The starting design is a 68-residue minibinder that lays two helices against a flavodoxin from a Gammaproteobacteria bacterium.

Target sequence: MKRLVMIYHSQSGRTEDIANSIIRGIGSEDLGIDFESCRALEAGCEQILRADGVIFGTPANFGYMSGILKDFFDRCFYGLEGKVDAMPYSIFVGASTDGVGAIESVRKICSGLRLKEVQEPLIIMRHVKEKEHKLCRDFGLAMAMGLETGIF

Starting design: MEEEEEEEAIERLARLAVRYYLRNGDIDILVAISELLVFNFGEEHGEDDVEFIKEAFIEKVEEVLEEQ

Predicted structure:
Amino acid sequence: MKRLVMIYHSQSGRTEDIANSIIRGIGSEDLGIDFESCRALEAGCEQILRADGVIFGTPANFGYMSGILKDFFDRCFYGLEGKVDAMPYSIFVGASTDGVGAIESVRKICSGLRLKEVQEPLIIMRHVKEKEHKLCRDFGLAMAMGLETGIF
Amino acid sequence: MEEEEEEEAIERLARLAVRYYLRNGDIDILVAISELLVFNFGEEHGEDDVEFIKEAFIEKVEEVLEEQ
Repeated sequence: MKRLVMIYHSQSGRTEDIANSIIRGIGSEDLGIDFESCRALEAGCEQILRADGVIFGTPANFGYMSGILKDFFDRCFYGLEGKVDAMPYSIFVGASTDGVGAIESVRKICSGLRLKEVQEPLIIMRHVKEKEHKLCRDFGLAMAMGLETGIF
Repeated sequence: MEEEEEEEAIERLARLAVRYYLRNGDIDILVAISELLVFNFGEEHGEDDVEFIKEAFIEKVEEVLEEQ
């Protein structure tokens, strides 16, 4: 069936809370989606090569993605290049002041891999409270529903 | 995506979103799905098509609700 993978890094717990809420959203309905979450430090090409869609997650560090997520891309770019064209992806960011630079840094690499962005990026700039948890759950669920139904 | 395949996928998505909404009371999933559709199809169809895409999805949602 369709496989969805999340590859993310978290430093401060905010990005971890976002990731956990997205995961809860993905699992909140039995969609027949095979889901895997993997930390970027531990992930390799295989996680994406066997997937039908990917969610990337990072804190915003000085206007860029985390060094750990960048390390994943550095290790995997050439192993993925030419093998994942048009695979759906989306981005989430935990940010203190601004997440736009982190989003653009991920987009640049994903464009080089010819991945297809399929959701507006999720930026959470505050402590993850109930409103933010709901946004995160709906983000994950919408991605999973989109993948299951073949809209992308 | 072919226009016919697009319509079929939107209908499948509307059925799934409505089922989830009725089961869980989460109206905001319909909003999230509407925005997802706009993101994927709005740019291909131009500015006025954002409202068209949203209206098409809402019409399918209403059709599915009437079937219930």

Binder helix 1 rests Ala9, Leu13, Leu16 and Tyr20 along a largely nonpolar patch that includes target Leu31, Leu141, Met145, Thr149 and Ile151. Helix 2 covers the same patch with Ile29, Ile33 and Leu37, then follows the target loop from Glu117 to Glu120 with its own Leu36, Phe39 and Asn40. Near the turn between the helices, binder Asp26 and Asp28 form salt bridges with target Lys134. All structures and changes in binding described here are predictions, not measurements. Each round mutates the best binder so far, called the template, and is compared with it.

Round 1 makes p.Glu44His in helix 2 and ranks level with the template. Neither glutamate nor histidine holds a steady contact with the target, so removing the charge probably has little to act on.

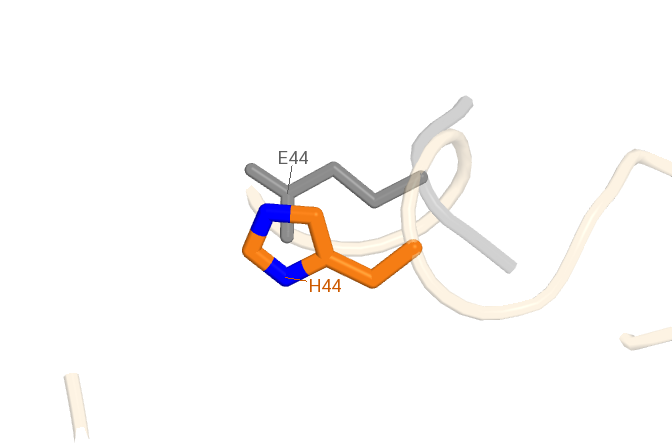
The site of p.Glu44His, with no target residue near enough to draw; close-ups show the old side chain in gray, the new in orange and target residues in blue. Dashes in these pictures mark polar contacts in a single prediction; the text goes by what most predictions agree on, which may be fewer bonds.

In round 2, p.Ala32Glu in helix 2 leaves the ranking about where it was. Alanine only grazes target Asp138 and Ala142, while the longer glutamate lies against both. Any benefit from that contact may be offset by placing one acid beside another.

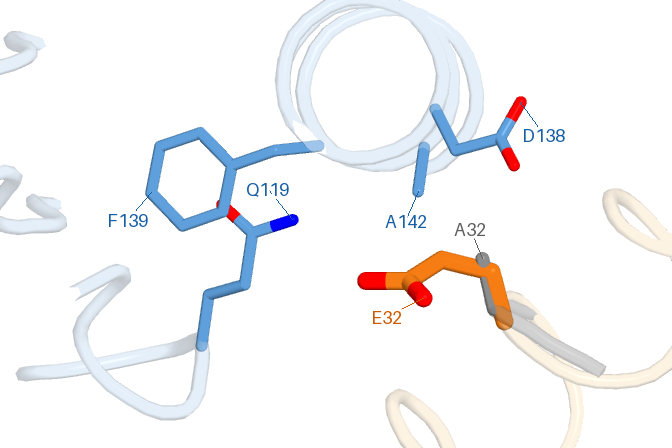
The p.Ala32Glu mutation beside target Gln119, Asp138, Phe139 and Ala142.

Round 3 tries p.Phe41Val, further along helix 2, with no real change in rank. The phenyl ring reaches target Ile151 and the short valine does not, which suggests that this contact is dispensable.

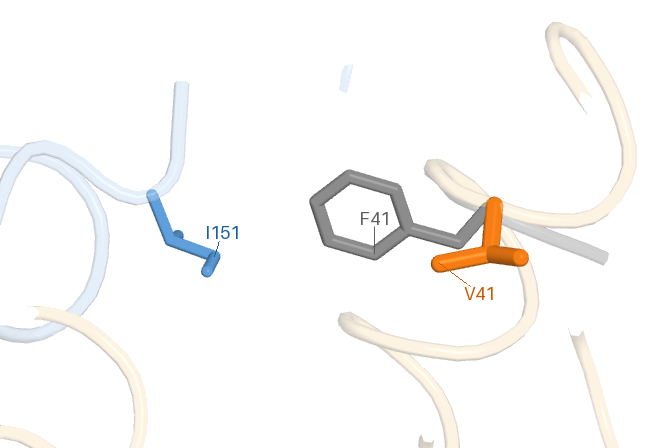
The p.Phe41Val mutation with target Ile151.

Round 4 combines p.Leu16Phe/p.Asp26Met/p.Ile33Leu and ranks far lower. Binder Phe16 still meets target Leu31 and Met145, and binder Leu33 still meets target Ala142 and Met145. In the connecting loop, methionine gives up the salt bridge to target Lys134, though it also removes a like charge near target Asp138. The lost bridge or a poorer fit of the reshaped nonpolar residues could be responsible, but their effects cannot be separated.

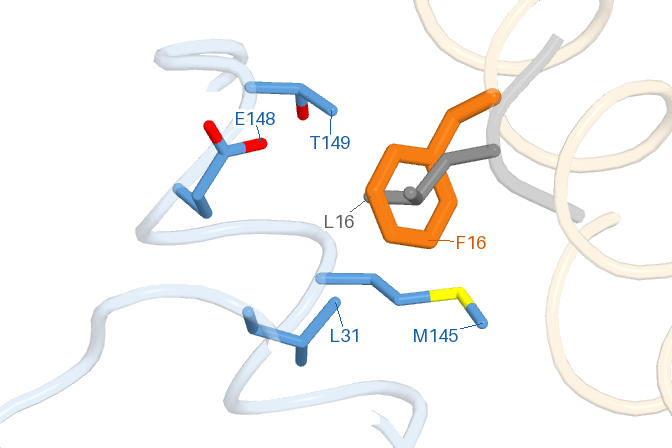
The p.Leu16Phe mutation among target Leu31, Met145, Glu148 and Thr149.

With p.Leu37Ile/p.Phe41Met in helix 2, round 5 ranks alongside the template. Binder Ile37 loses the leucine's contact with target Ile151, but binder Met41 retains its own and binder Leu13 gains one. Neighbouring nonpolar side chains seem able to share the job of covering this residue.

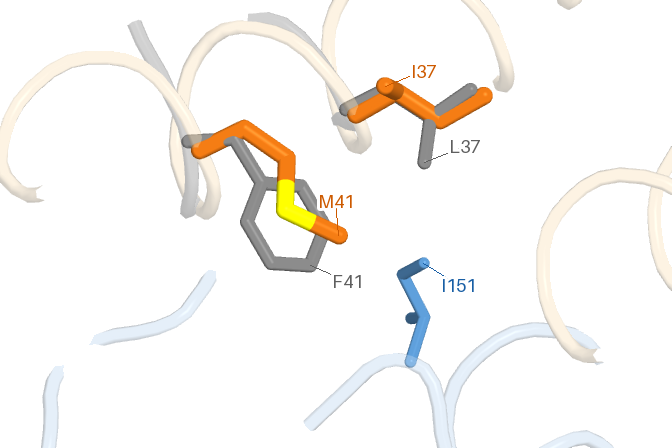
The p.Leu37Ile/p.Phe41Met mutations with target Ile151.

Round 6 brings p.Ile29Tyr/p.Phe39Arg to helix 2, and the rank is essentially unchanged. Tyrosine keeps the contacts with target Leu141 and Met145, adds target Asp138 and Ala142, and hydrogen-bonds to the latter's backbone. Arginine replaces the ring along the target loop, forming salt bridges with target Glu117 and Glu120 but approaching the positive target Arg107. That repulsion, and the cost of taking polar groups out of water, may cancel the new bonds.

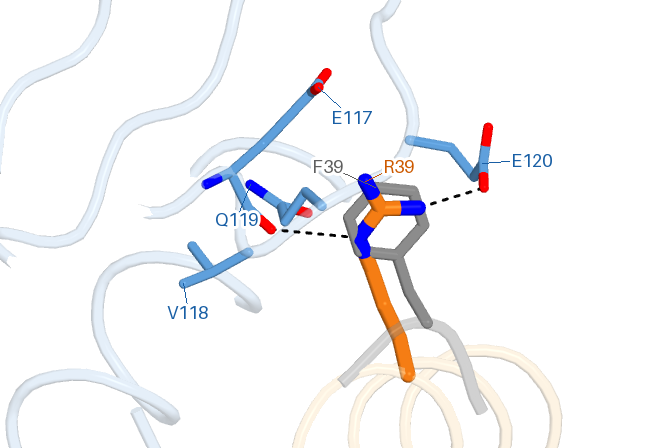
The p.Phe39Arg mutation beside target Glu117, Val118, Gln119 and Glu120.

Round 7 makes p.Asn40Ser in helix 2, which ranks higher and becomes the template. Serine stays against target Val118 but lacks the asparagine's hydrogen bond to that residue's backbone. Elsewhere, binder Ile29 gains target Ala142 while some other contacts lapse. The contacts do not readily explain the gain; perhaps a smaller side chain lets the helix settle more comfortably against the loop.

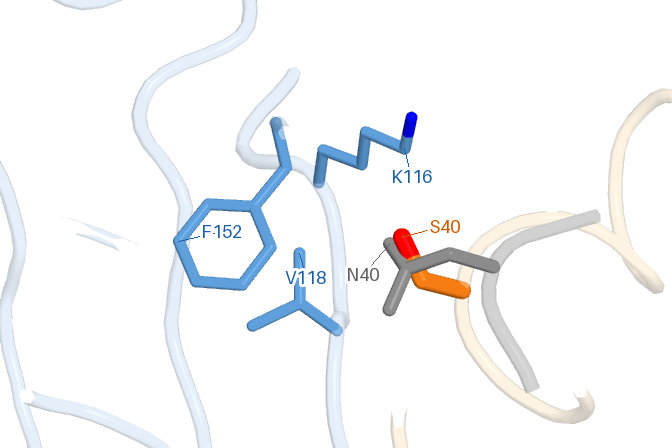
The p.Asn40Ser mutation near target Lys116, Val118 and Phe152.

In round 8, p.Ala9Ser/p.Arg12Asn/p.Leu37Val ranks lower than the new template. On helix 1, serine adds hydrogen bonds to the backbone of target Thr149 and Gly150, while asparagine loses the arginine's bond to the Thr149 backbone. On helix 2, valine falls short of target Ile151. Isoleucine lost that contact without penalty in round 5, so this alone is an unconvincing cause. The serine's new bonds evidently do not rescue the combination.

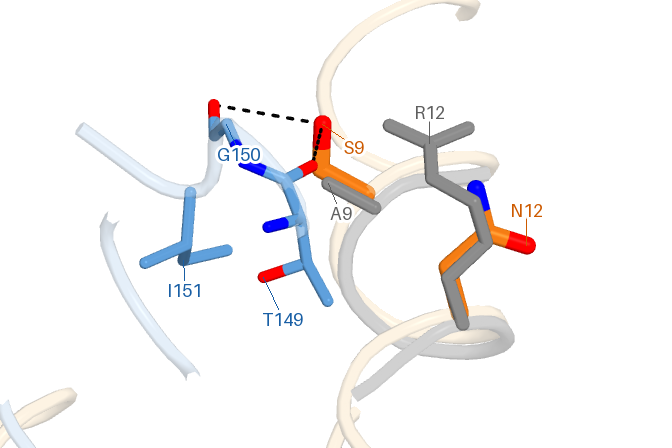
The p.Ala9Ser/p.Arg12Asn mutations beside target Thr149, Gly150 and Ile151.

Round 9, p.Arg19Lys/p.Phe39Asn/p.Phe41Met, also ranks lower. Lysine on helix 1 drops the arginine's salt bridge with target Glu29, and methionine here has no steady hold on target Ile151. Asparagine keeps target Val118 and Gln119 but no longer spans Glu117 and Glu120 on the same loop. Since the long arginine was tolerated at binder position 39, reduced coverage of the loop is a plausible contributor.

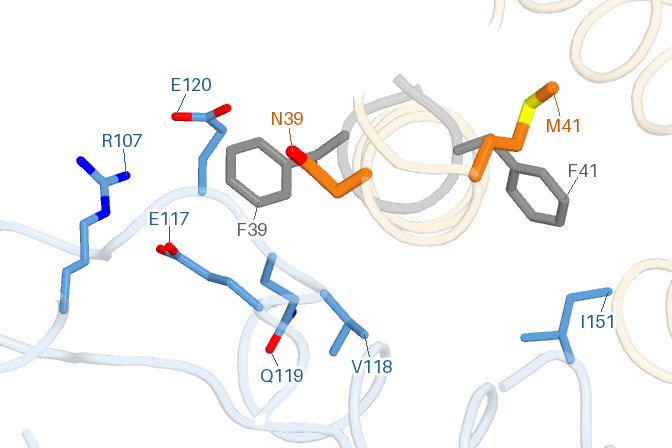
The p.Phe39Asn/p.Phe41Met mutations with target Arg107, Glu117 to Glu120 and Ile151.

Round 10 pairs p.Ala9Glu/p.Leu36Ile, and the design ranks far lower. Glutamate keeps target Ile151 and adds target Gly150, while isoleucine meets the same target Gln119, Ala142 and Phe152 as leucine. Lost contacts therefore do not explain the drop. A charge crowded against the target's terminal loop, or a beta-branched side chain fitting poorly in helix 2, might do so.

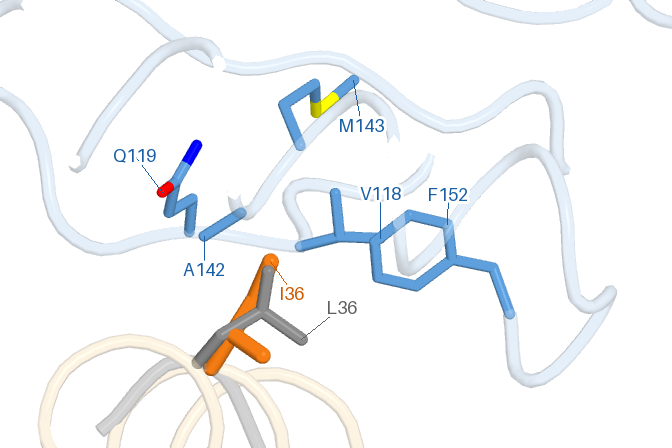
The p.Leu36Ile mutation among target Val118, Gln119, Ala142, Met143 and Phe152.

Round 11 applies p.Glu44His to the Ser40 template, and the two rank about equally. In this background the glutamate has a salt bridge with target Lys116, which histidine exchanges for simple contact. The charge pair appears to be worth little, as is common where water competes for it.

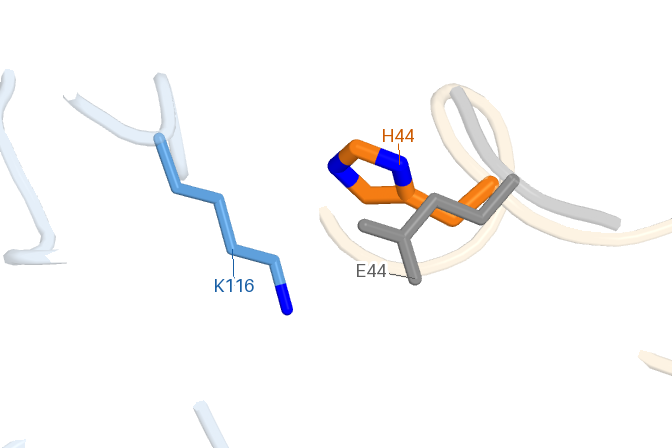
The p.Glu44His mutation beside target Lys116.

In round 12, p.Leu36Met/p.Glu43Lys in helix 2 ranks higher, and both mutations pass into the template. Methionine keeps target Gln119, Ala142 and Phe152, and its flexible, unbranched chain may fit among them more easily. Lysine turns a repulsion with target Glu117 into a salt bridge, although it sits near target Arg107. The charge reversal is an attractive explanation, but neither mutation is tested alone.

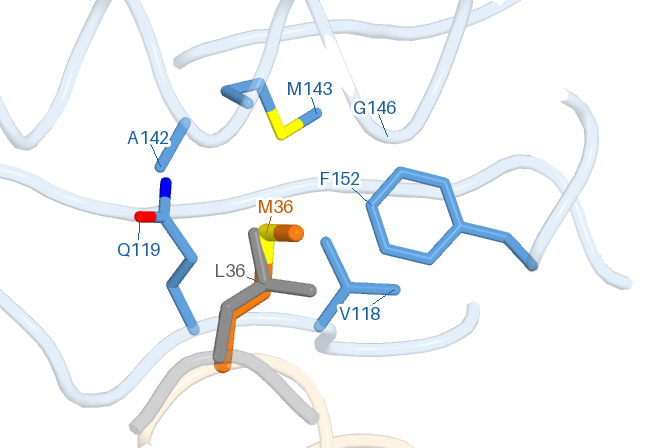
The p.Leu36Met mutation among target Val118, Gln119, Ala142, Met143, Gly146 and Phe152.

Round 13 introduces p.Leu16Met/p.Arg23Gln/p.Met36Trp and ranks much lower. On helix 1, methionine adds target Thr149 to the leucine's contacts, and glutamine forfeits the salt bridge with target Glu29. Tryptophan retains target Gln119 and Phe152, but both it and binder Ile33 lose target Ala142. This pattern suggests that the bulky indole props helix 2 away from the surface, though the other mutations may contribute.

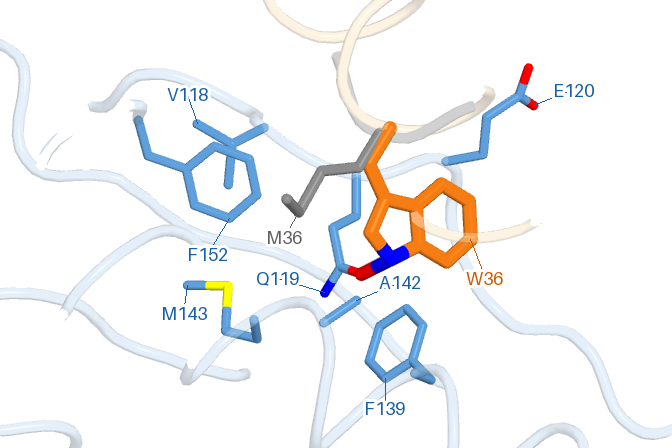
The p.Met36Trp mutation with target residues including Gln119, Phe139, Ala142 and Phe152.

Round 14 tests p.Ile29Phe near the start of helix 2, and the rank holds steady. The ring keeps target Asp138, Leu141 and Ala142 and extends to Met145 on the same target helix. Meanwhile binder Asp28 loses its salt bridge with target Lys134, so the changes may balance.

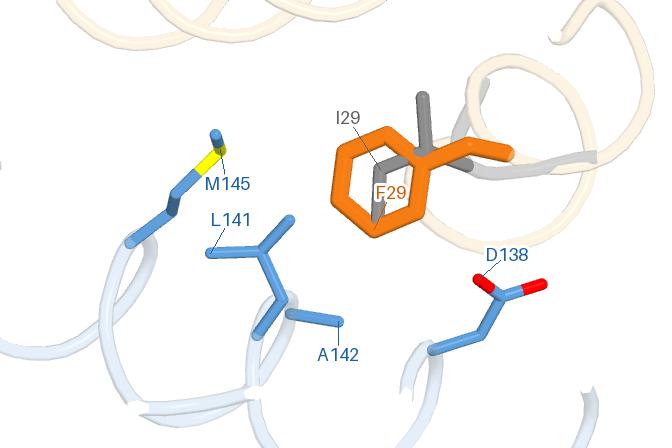
The p.Ile29Phe mutation against target Asp138, Leu141, Ala142 and Met145.

For p.Arg12Thr/p.Leu16Arg/p.Glu44Ser in round 15, the result is a near tie with the template. Threonine stays on target Thr149 but gives up a salt bridge with target Glu148. Binder Arg16 takes over that bridge while still lying against target Leu31 and Met145, presumably through its aliphatic stem. Serine lets go of target Lys116, another sign that this pairing may be optional.

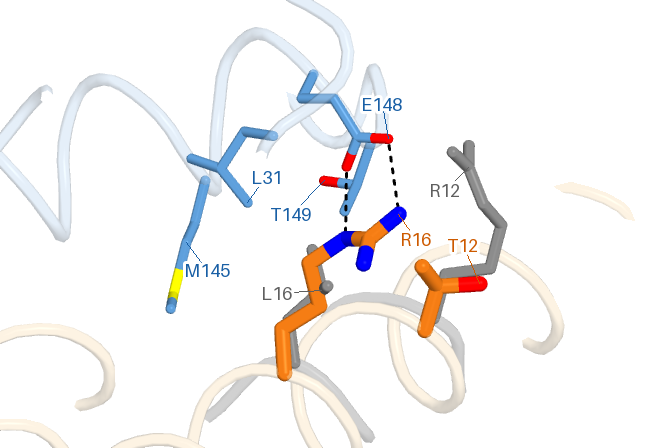
The p.Arg12Thr/p.Leu16Arg mutations with target Leu31, Met145, Glu148 and Thr149.

Round 16 makes p.Ile29Lys, which ranks far lower. Lysine gains a salt bridge with target Asp138 and keeps target Leu141, but loses target Ala142. Bridges from binder Asp28 to target Lys134 and from binder Arg19 to target Glu29 also disappear. Because phenylalanine and tyrosine were tolerated here, the likely problem is a partly buried charge more than size.

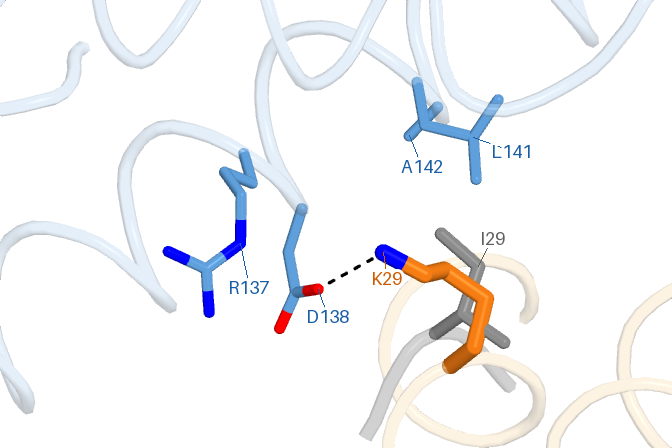
The p.Ile29Lys mutation near target Arg137, Asp138, Leu141 and Ala142.

With p.Ala9Trp in helix 1, round 17 ranks lower. Alanine sits directly against target Ile151, whereas tryptophan meets target Thr149 and Gly150 instead. The site seems to suit a small nonpolar group, in keeping with the lower ranks of the combinations carrying serine or glutamate here.

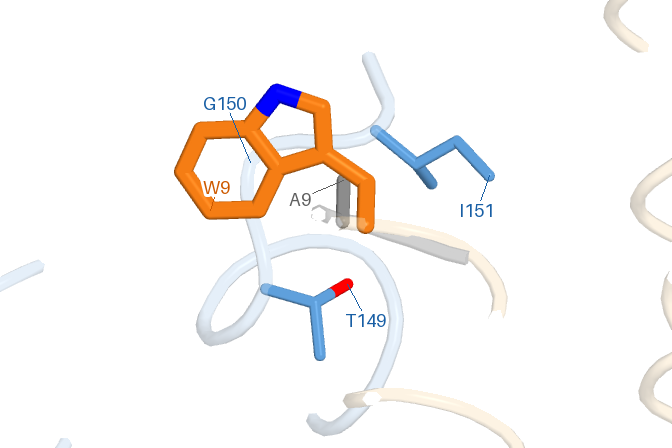
The p.Ala9Trp mutation beside target Thr149, Gly150 and Ile151.

Round 18 alters helix 1 with p.Leu16Ala/p.Tyr20His/p.Arg23Glu and ranks on a par with the template. Alanine keeps target Met145 but loses target Leu31, and glutamate replaces the salt bridge to target Glu29 with a repulsion. Histidine gives up target Met145 but hydrogen-bonds to target Glu29, as binder Asn24 now does too. These bonds may compensate for the losses.

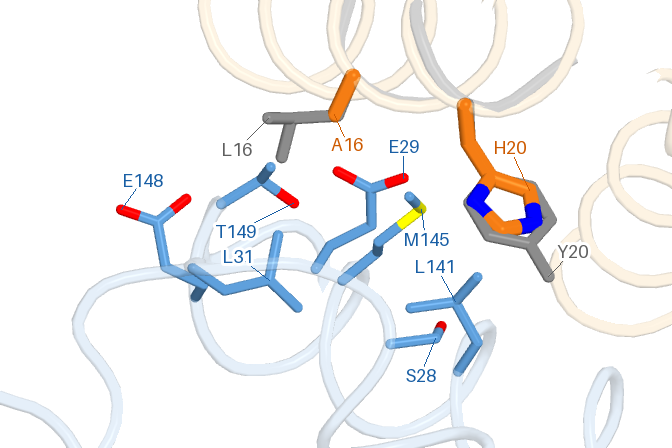
The p.Leu16Ala/p.Tyr20His mutations with target residues including Glu29, Leu31, Leu141 and Met145.

In round 19, p.Tyr20His/p.Phe41Tyr/p.Glu44His ranks higher and is carried forward. Binder His20 again trades target Met145 for a hydrogen bond to target Glu29, this time with binder Arg23 still in place. Binder Tyr41 only brushes target Ile151. Binder His44 stays against target Lys116, exchanging their salt bridge for a hydrogen bond to the backbone of target Glu117. That bond was absent when the same mutation made no difference in rounds 1 and 11. Either histidine may help, but the gain belongs to the combination.

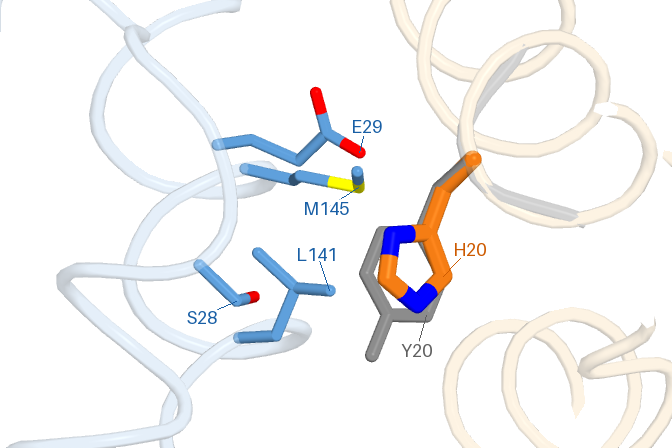
The p.Tyr20His mutation among target Ser28, Glu29, Leu141 and Met145.

The best design overall is that of round 19, carrying p.Tyr20His/p.Leu36Met/p.Asn40Ser/p.Phe41Tyr/p.Glu43Lys/p.Glu44His. It ranks far higher than the starting design, and its interface is predicted with confidence.

Final design: MEEEEEEEAIERLARLAVRHYLRNGDIDILVAISEMLVFSYGKHHGEDDVEFIKEAFIEKVEEVLEEQ

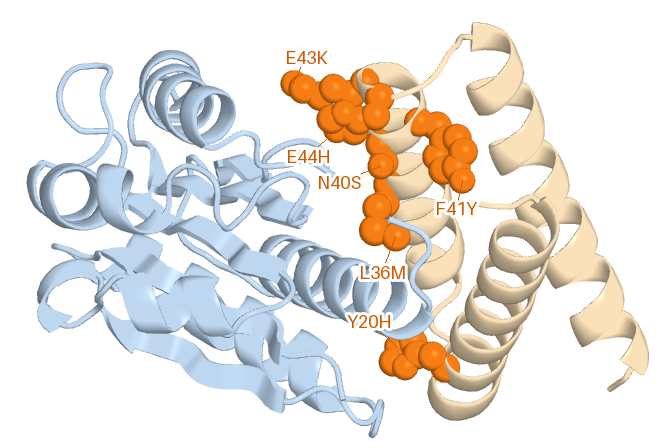
The whole final complex, with the target in pale blue, the binder in pale orange and side chains that differ from the start as orange spheres.

Against this flavodoxin, the predictions favor a nonpolar centre over target Leu141, Ala142, Met145, Ile151 and Phe152, supplied by binder positions 9, 13, 16, 29, 33, 36 and 37. Position 9 does best as alanine. Position 29 calls for an uncharged, largely hydrophobic side chain and has room for a ring, while position 36 suits methionine or leucine. Position 41 is permissive.

Along the target loop from Lys116 to Glu120, the predictions favor a long or aromatic side chain at binder position 39 and a small serine at 40, the only gain traced to a single mutation. At the edges they favor polar partners: binder Lys43 and His44 for target Glu117, and binder His20 for target Glu29, each supported only in combination. Binder Asp26 and Asp28 are probably worth keeping opposite target Lys134.

The clearest things to avoid are lysine at binder position 29 and tryptophan at 9. Combined mutations also cast doubt on polar residues at 9, isoleucine or tryptophan at 36, and asparagine at 39. An added salt bridge or hydrogen bond is no guarantee of better predicted binding, especially when it intrudes on the nonpolar centre.